The target is a bacterial DUF3846 domain-containing protein.

Target sequence: MATLIKPDGEQLSVTPKNEIFTLEEMYDLLECSCVQIIQLHDGRIMWIDENGKLKRHFINPIATVLLEMAGGGPGDYIAGSALITDSNEID

Starting minibinder: RFTAEERAKVLRGALRGVFPDELSEEEDEEKLAYEMEEIDKKETEEERDALFFEILKEILMQQ

A model of the two together, with the target as the first chain:
């Protein structure tokens, strides 16, 4: 089970159709066509829109703090939704 | 960068998402009210945003 985190703070539990998320499923959840990964320090994976900063997406404060906790650079941030998965939910 | 309403919504979501079964809704709202008051005491919006992110980090570290 994975968690979709919205810029407004909403967190939604989501599950893959067939045990493992496909790229198509991730594109739909994140509303994008190109994704980037960030390894969280606890071993989970955070998936974001690679081009989120270029689109008119809102800053995602929860995801931004998670990025900081994972060692992100000073002043870096996440724009748009973020999907948090365990490593066994992806290929 | 953020309004008070935006900060409150994010903090409420973080509290509910991190502790959906561990804290009552009443305890979440009590913590939120306390943190919002502390944020409101700051003199500038920059200081308010900075404290907002510090509080958010504290909530998320408790996962």
């Amino acid at each position: 089970m994975a968690t979709l985190i919205k810029p407004d703070g909403e967190q939604l539990s989501v599950t893959p159709k067939n045990e493992i998320f496909t790229l198509e499923e991730m594109y739909d959840l994140l509303e994008c066509s190109c994704v980037q990964i960030i390894q969280l320090h606890d071993g989970r994976i955070m998936w974001i829109d690679e081009n989120g900063k270029l689109k008119r997406h809102f800053i995602n404060p929860i995801a931004t703090v998670l990025l900081e906790m994972a060692g992100g650079g000073p002043g870096d941030y996440i724009a748009g939704s973020a999907l948090i998965t365990d490593s066994n939910e992806i290929d | 960068r953020f309004t008070a309403e935006e900060r409150a919504k994010v903090l409420r979501g973080a509290l509910r998402g991190v502790f959906p079964d561990e804290l009552s809704e009443e305890e979440d709202e009590e913590k939120l009210a306390y943190e919002m008051e502390e944020i409101d005491k700051k003199e500038t919006e920059e200081e308010r945003d900075a404290l907002f992110f510090e509080i958010l980090k504290e909530i998320l570290m408790q996962q």

Every structure and outcome here comes from computed predictions rather than measurements.

## Round 1: K9E

The starting minibinder is the first parent sequence, or best design so far. Its K9, in helix 1, forms a salt bridge with target D8. What does reversing the charge with K9E do?

Prediction: No real difference, so the parent sequence stays. E9 only grazes target D8 and G9, suggesting that the bridge contributes little.

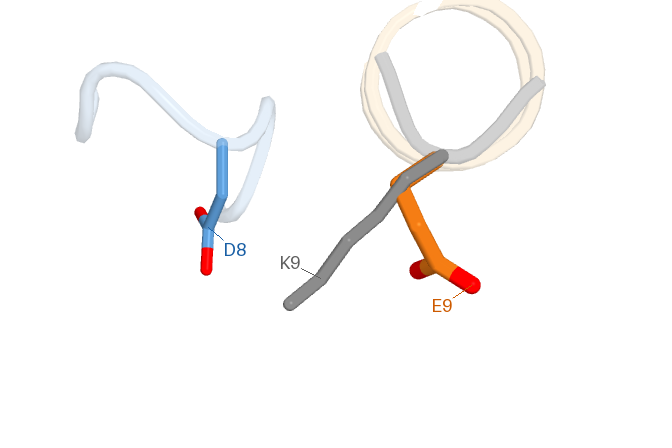
K9E beside target D8, with the old side chain gray, the new one orange and the target blue. These views use one predicted model apiece and draw its polar contacts as dashes; the text follows the consensus of the predictions, so the two can differ.

## Round 2: L56A/L60E

In binder helix 3, L56 rests on target P61, I62 and V65, and L60 on the latter two. How does L56A/L60E fare?

Prediction: A large loss, with no reliable placement of the binder. Shrinking one leucine and charging the other probably strips cover from a hydrophobic patch, though their effects cannot be separated.

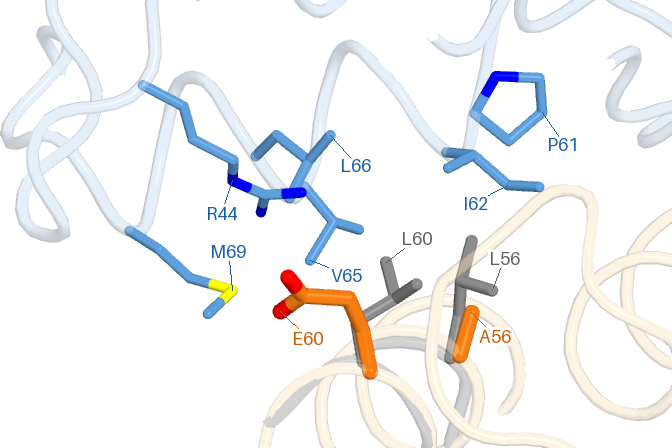
L56A/L60E overlaid on the parent pose, near target P61, I62 and V65.

## Round 3: K9Y/F53Y

Binder K9 pairs with target D8, while binder F53 lies against target P61. What follows from K9Y/F53Y?

Prediction: The variant underperforms badly in silico, and its pose is uncertain. Position 9 tolerated glutamate, so the added hydroxyl at 53 is a suspect, but either tyrosine could be responsible.

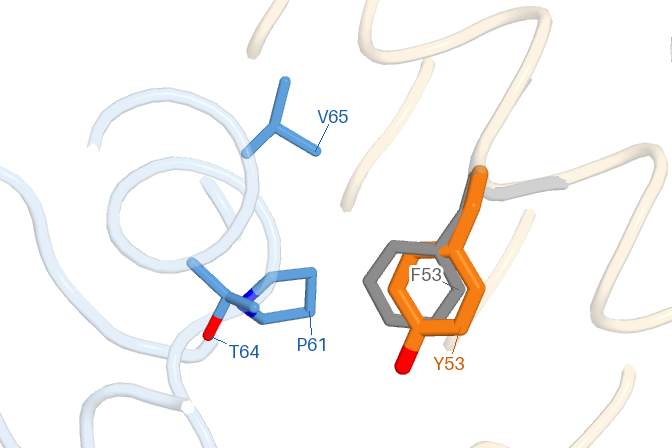
F53Y overlaid on the parent pose, near target P61, T64 and V65.

## Round 4: G17S

G17, in binder helix 1, brushes target Q11. Does adding a small polar side chain through G17S matter?

Prediction: Essentially a tie, and the change is not kept. S17 hydrogen-bonds to target Q11, perhaps merely replacing bonds to water.

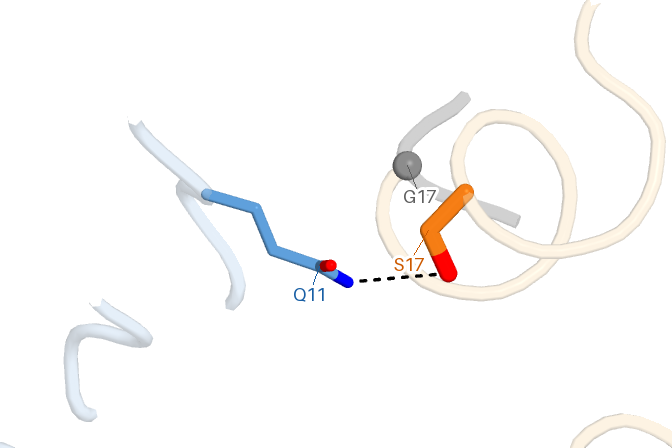
G17S beside target Q11.

## Round 5: V10R

Binder V10 nestles against target D8, P61 and I62. How does V10R, placing a positive charge near that aspartate, compare?

Prediction: It underperforms in silico. R10 hydrogen-bonds to the backbone of target P7 and still meets D8 and P61, but leaves I62. Losing that hydrophobic contact may outweigh new packing of binder V18 and F19 on target I5 and R44, respectively.

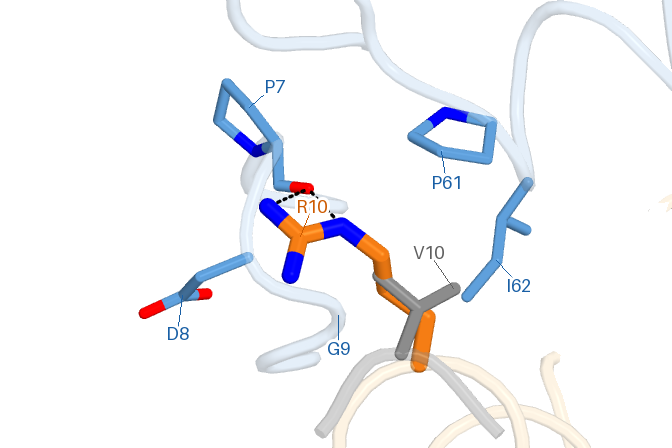
V10R among target P7, D8, P61 and I62.

## Round 6: M61L

Near the end of helix 3, binder M61 touches target M69. What happens with the branched side chain of M61L?

Prediction: Little changes, and methionine stays. L61 also meets target M69, while binder R1 picks up target I59. Either hydrophobic side chain seems adequate.

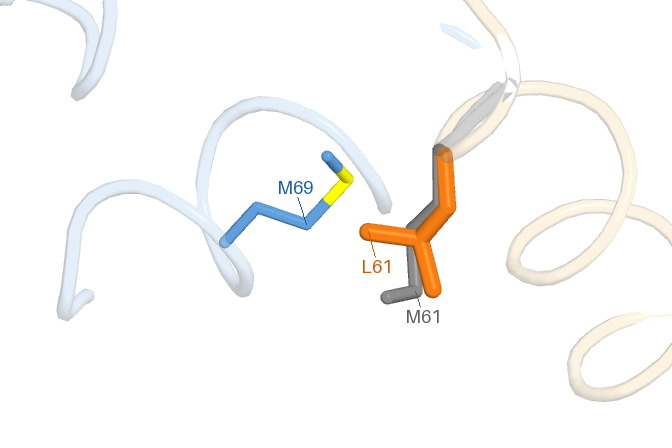
M61L beside target M69.

## Round 7: V10N/G13L

Binder V10 contacts target D8, P61 and I62; a turn along, binder G13 skims target G9 and Q11. What does V10N/G13L bring?

Prediction: A loss. N10 hydrogen-bonds to the backbone of target P7 but retains only P61 of its former partners, while L13 lies against target G9, Q11 and I62. The new contacts apparently cannot replace the fit of valine and glycine.

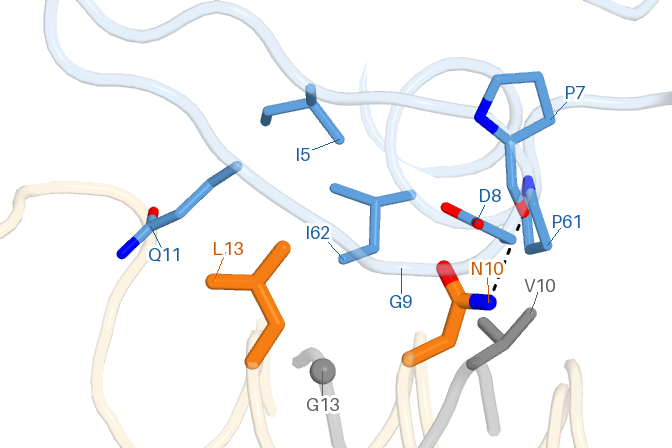
V10N/G13L near target P7, G9, Q11, P61 and I62.

## Round 8: E27D

E27, in binder helix 2, has no lasting contact with the target. Does shortening it through E27D register?

Prediction: The variant is about level with the parent sequence, which stays. D27 keeps the charge and also lies outside the interface, probably explaining the tie.

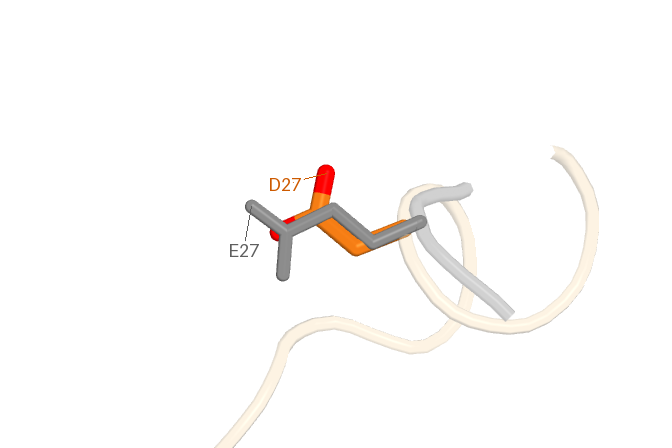
E27D, with no target residue close enough to draw.

## Round 9: V10I/M61L

Binder V10 sits against target D8, P61 and I62, and binder M61 against target M69. How do the conservative changes V10I/M61L fare?

Prediction: They underperform in silico, although both positions keep their partners. M61L alone was neutral, which points to isoleucine. The contacts do not explain why; its extra carbon may fit awkwardly.

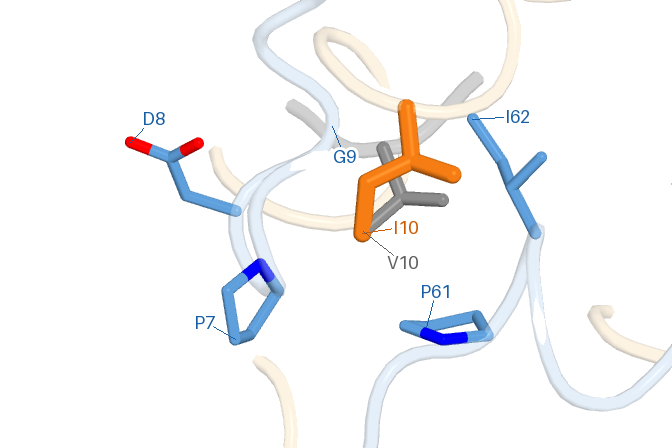
V10I among target D8, P61 and I62.

## Round 10: G13L

Binder G13 lightly touches target G9 and Q11. What does G13L do by itself?

Prediction: The loss is large, and no dependable pose emerges. Leucine may crowd the spot where helix 1 approaches the target. Its milder showing alongside V10N suggests that the available room depends on binder position 10.

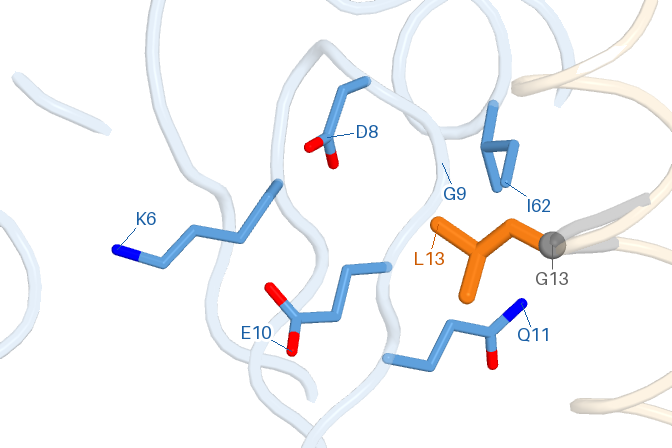
G13L overlaid on the parent pose, near target G9, Q11 and I62.

## Round 11: V10W/K57L

Binder V10 meets target D8, P61 and I62, while binder K57 lies across target V65 and forms a salt bridge with E68. What comes of V10W/K57L?

Prediction: It falls far behind in silico, leaving the binding mode unresolved. Tryptophan may be too bulky, and leucine cannot form the bridge; either could contribute.

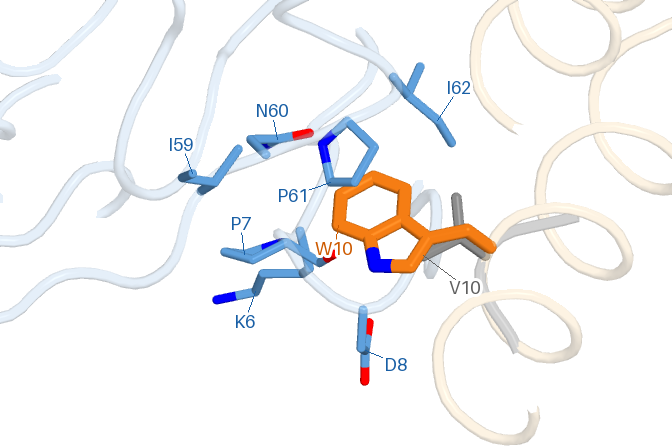
V10W overlaid on the parent pose, near target D8, P61 and I62.

## Round 12: K9N/A14Y

In binder helix 1, K9 pairs with target D8 and A14 touches target I62. Where does K9N/A14Y land?

Prediction: Far below the parent sequence, without a trustworthy pose. Since the salt bridge seemed dispensable earlier, crowding by tyrosine is the likelier cause, though it is not tested alone.

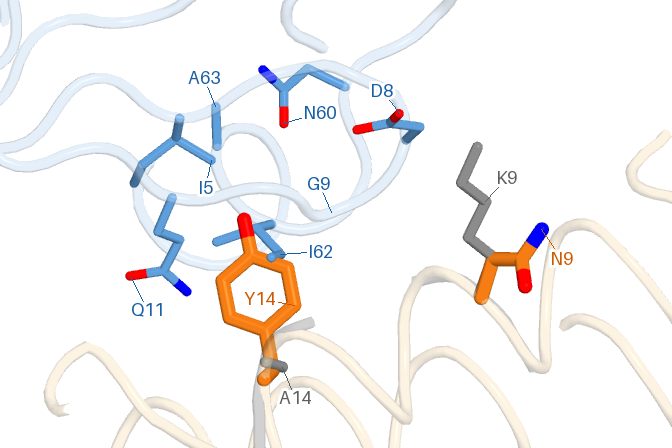
K9N/A14Y overlaid on the parent pose, near target D8, Q11 and I62.

## Round 13: G13S/L56V

Binder G13 grazes target G9 and Q11, and binder L56 covers target P61, I62 and V65. What is the net effect of G13S/L56V?

Prediction: Roughly none, and neither change is kept. S13 hydrogen-bonds to target Q11 and the G9 backbone, while V56 loses target P61. Binder L60 shifts from target I62 to L66 and M69, and binder V10 leaves target D8. New bonds may offset lost packing.

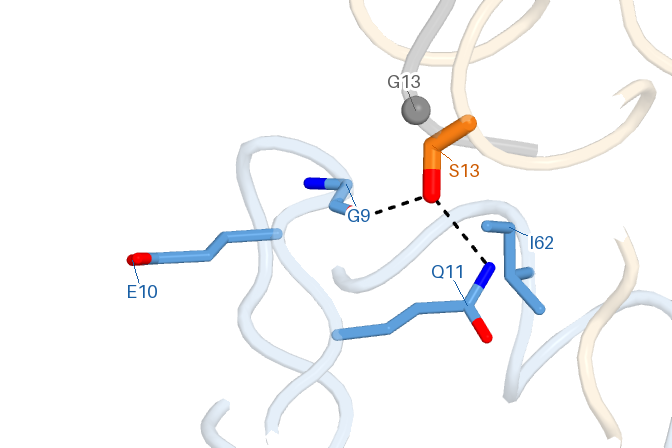
G13S near target G9, Q11 and I62.

## Round 14: L56V/K57W

Binder L56 rests on target P61, I62 and V65, and its neighbour K57 engages target V65 and E68. How does L56V/K57W compare?

Prediction: A large loss, and the binder cannot be placed with confidence. L56V was tolerated alongside G13S, so tryptophan's bulk or the missing salt bridge may be responsible, though serine may have masked a cost of valine.

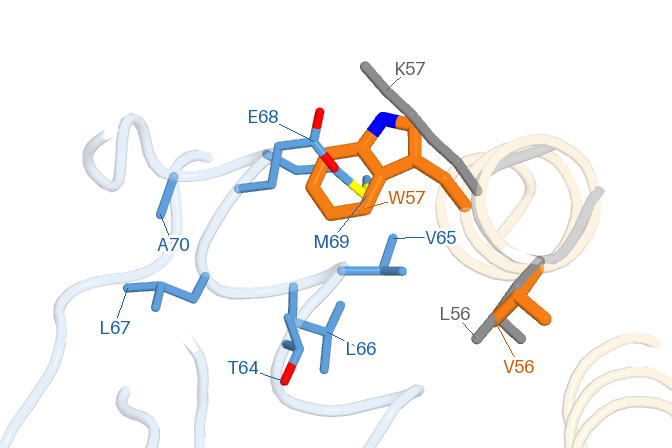
L56V/K57W overlaid on the parent pose, near target V65, E68 and M69.

## Round 15: L32V/F53H

Binder L32, in helix 2, has no consistent target partner, while binder F53 leans on target P61. What does L32V/F53H do?

Prediction: It outperforms in silico and becomes the parent sequence. H53 hydrogen-bonds to target E68, binder R1 meets target I59, and V32 stays off the interface. A polar ring plausibly suits the acidic edge of the hydrophobic patch, but neither change is isolated.

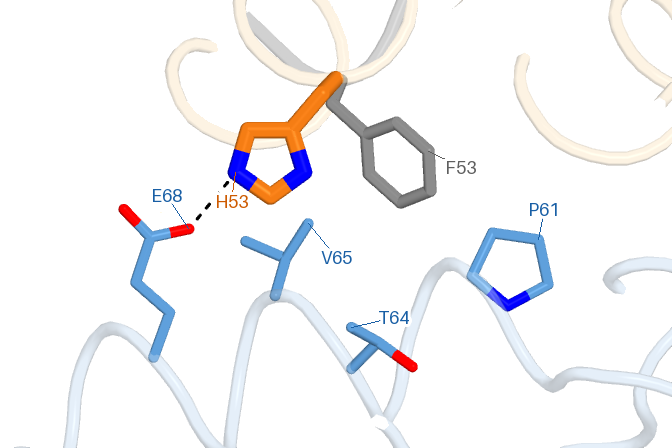
F53H near target P61, V65 and E68.

## Round 16: F2V/G17Q

F2, in the binder's opening loop, lies on target I59 and P61, while binder G17 brushes target Q11. How does the new parent sequence respond to F2V/G17Q?

Prediction: With a large loss. V2 scarcely reaches target P61, and binder A14 loses target I62, although Q17 hydrogen-bonds to target Q11 and binder K57 adds packing on target E68. Removing the aromatic ring is a likely cause, but glutamine may contribute.

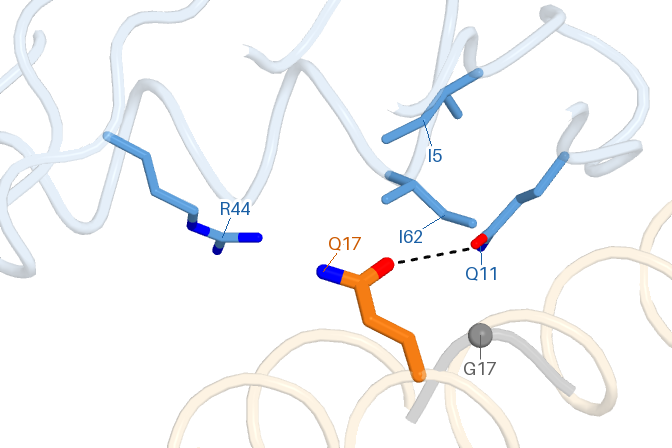
G17Q near target I5, Q11, R44 and I62.

## Round 17: D28I

Binder D28, in helix 2, makes no persistent target contact. Does trading its charge for a hydrophobic side chain in D28I matter?

Prediction: A gain, and the change is carried forward. I28 has no regular target partner either, so contacts do not explain the result; an effect on the binder's own fold is possible.

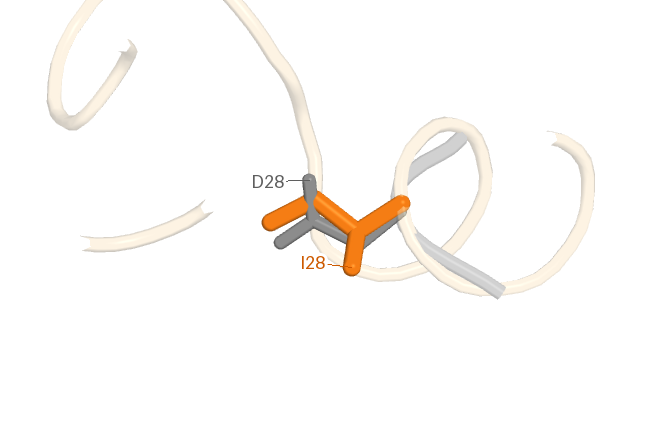
D28I, with no target residue close enough to draw.

## Round 18: R1S

At the binder's N-terminus, R1 only glances off target I59. What happens with R1S?

Prediction: The variant outperforms the parent sequence in silico and is kept. S1 makes no stable target contact, leaving the reason unclear.

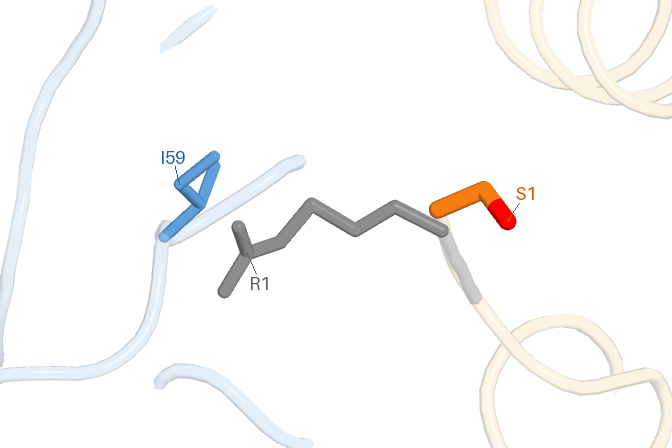
R1S near target I59.

## What the predictions favor

The best design carries R1S/D28I/L32V/F53H, a large predicted gain over the start.

Final sequence: SFTAEERAKVLRGALRGVFPDELSEEEIEEKVAYEMEEIDKKETEEERDALFHEILKEILMQQ

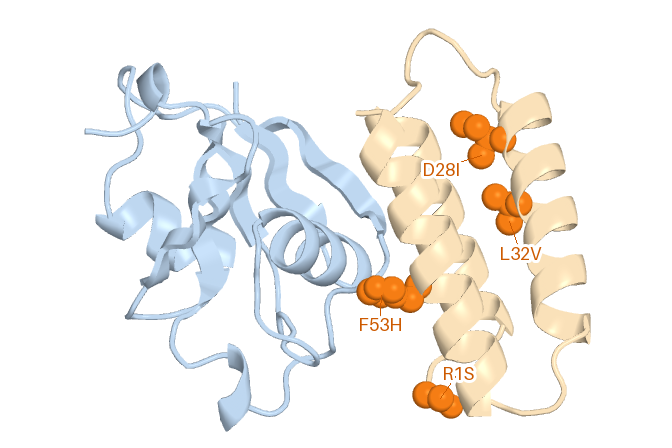
The final complex, with the target pale blue, the binder pale orange and side chains that differ from the start as orange spheres.

The predictions favor hydrophobic cover over target I59, P61, I62, V65 and M69. Binder F2 and F52 supply aromatic rings, L56 and L60 cover the centre, and position 61 accepts methionine or leucine. Binder helix 1 appears to need compact residues: valine at 10, glycine or perhaps serine at 13, and alanine at 14.

At the polar rim, the favored design pairs binder H53 and K57 with target E68, whereas the salt bridge to target D8 and extra hydrogen bonds to target Q11 seem optional. The predictions argue against replacing binder V10 or putting leucine at 13. Less certainly, because the changes came in pairs, they also disfavor bulk at 14, tyrosine at 53, a hydrophobic replacement for K57, and stripping the hydrophobic bulk from F2, L56 or L60.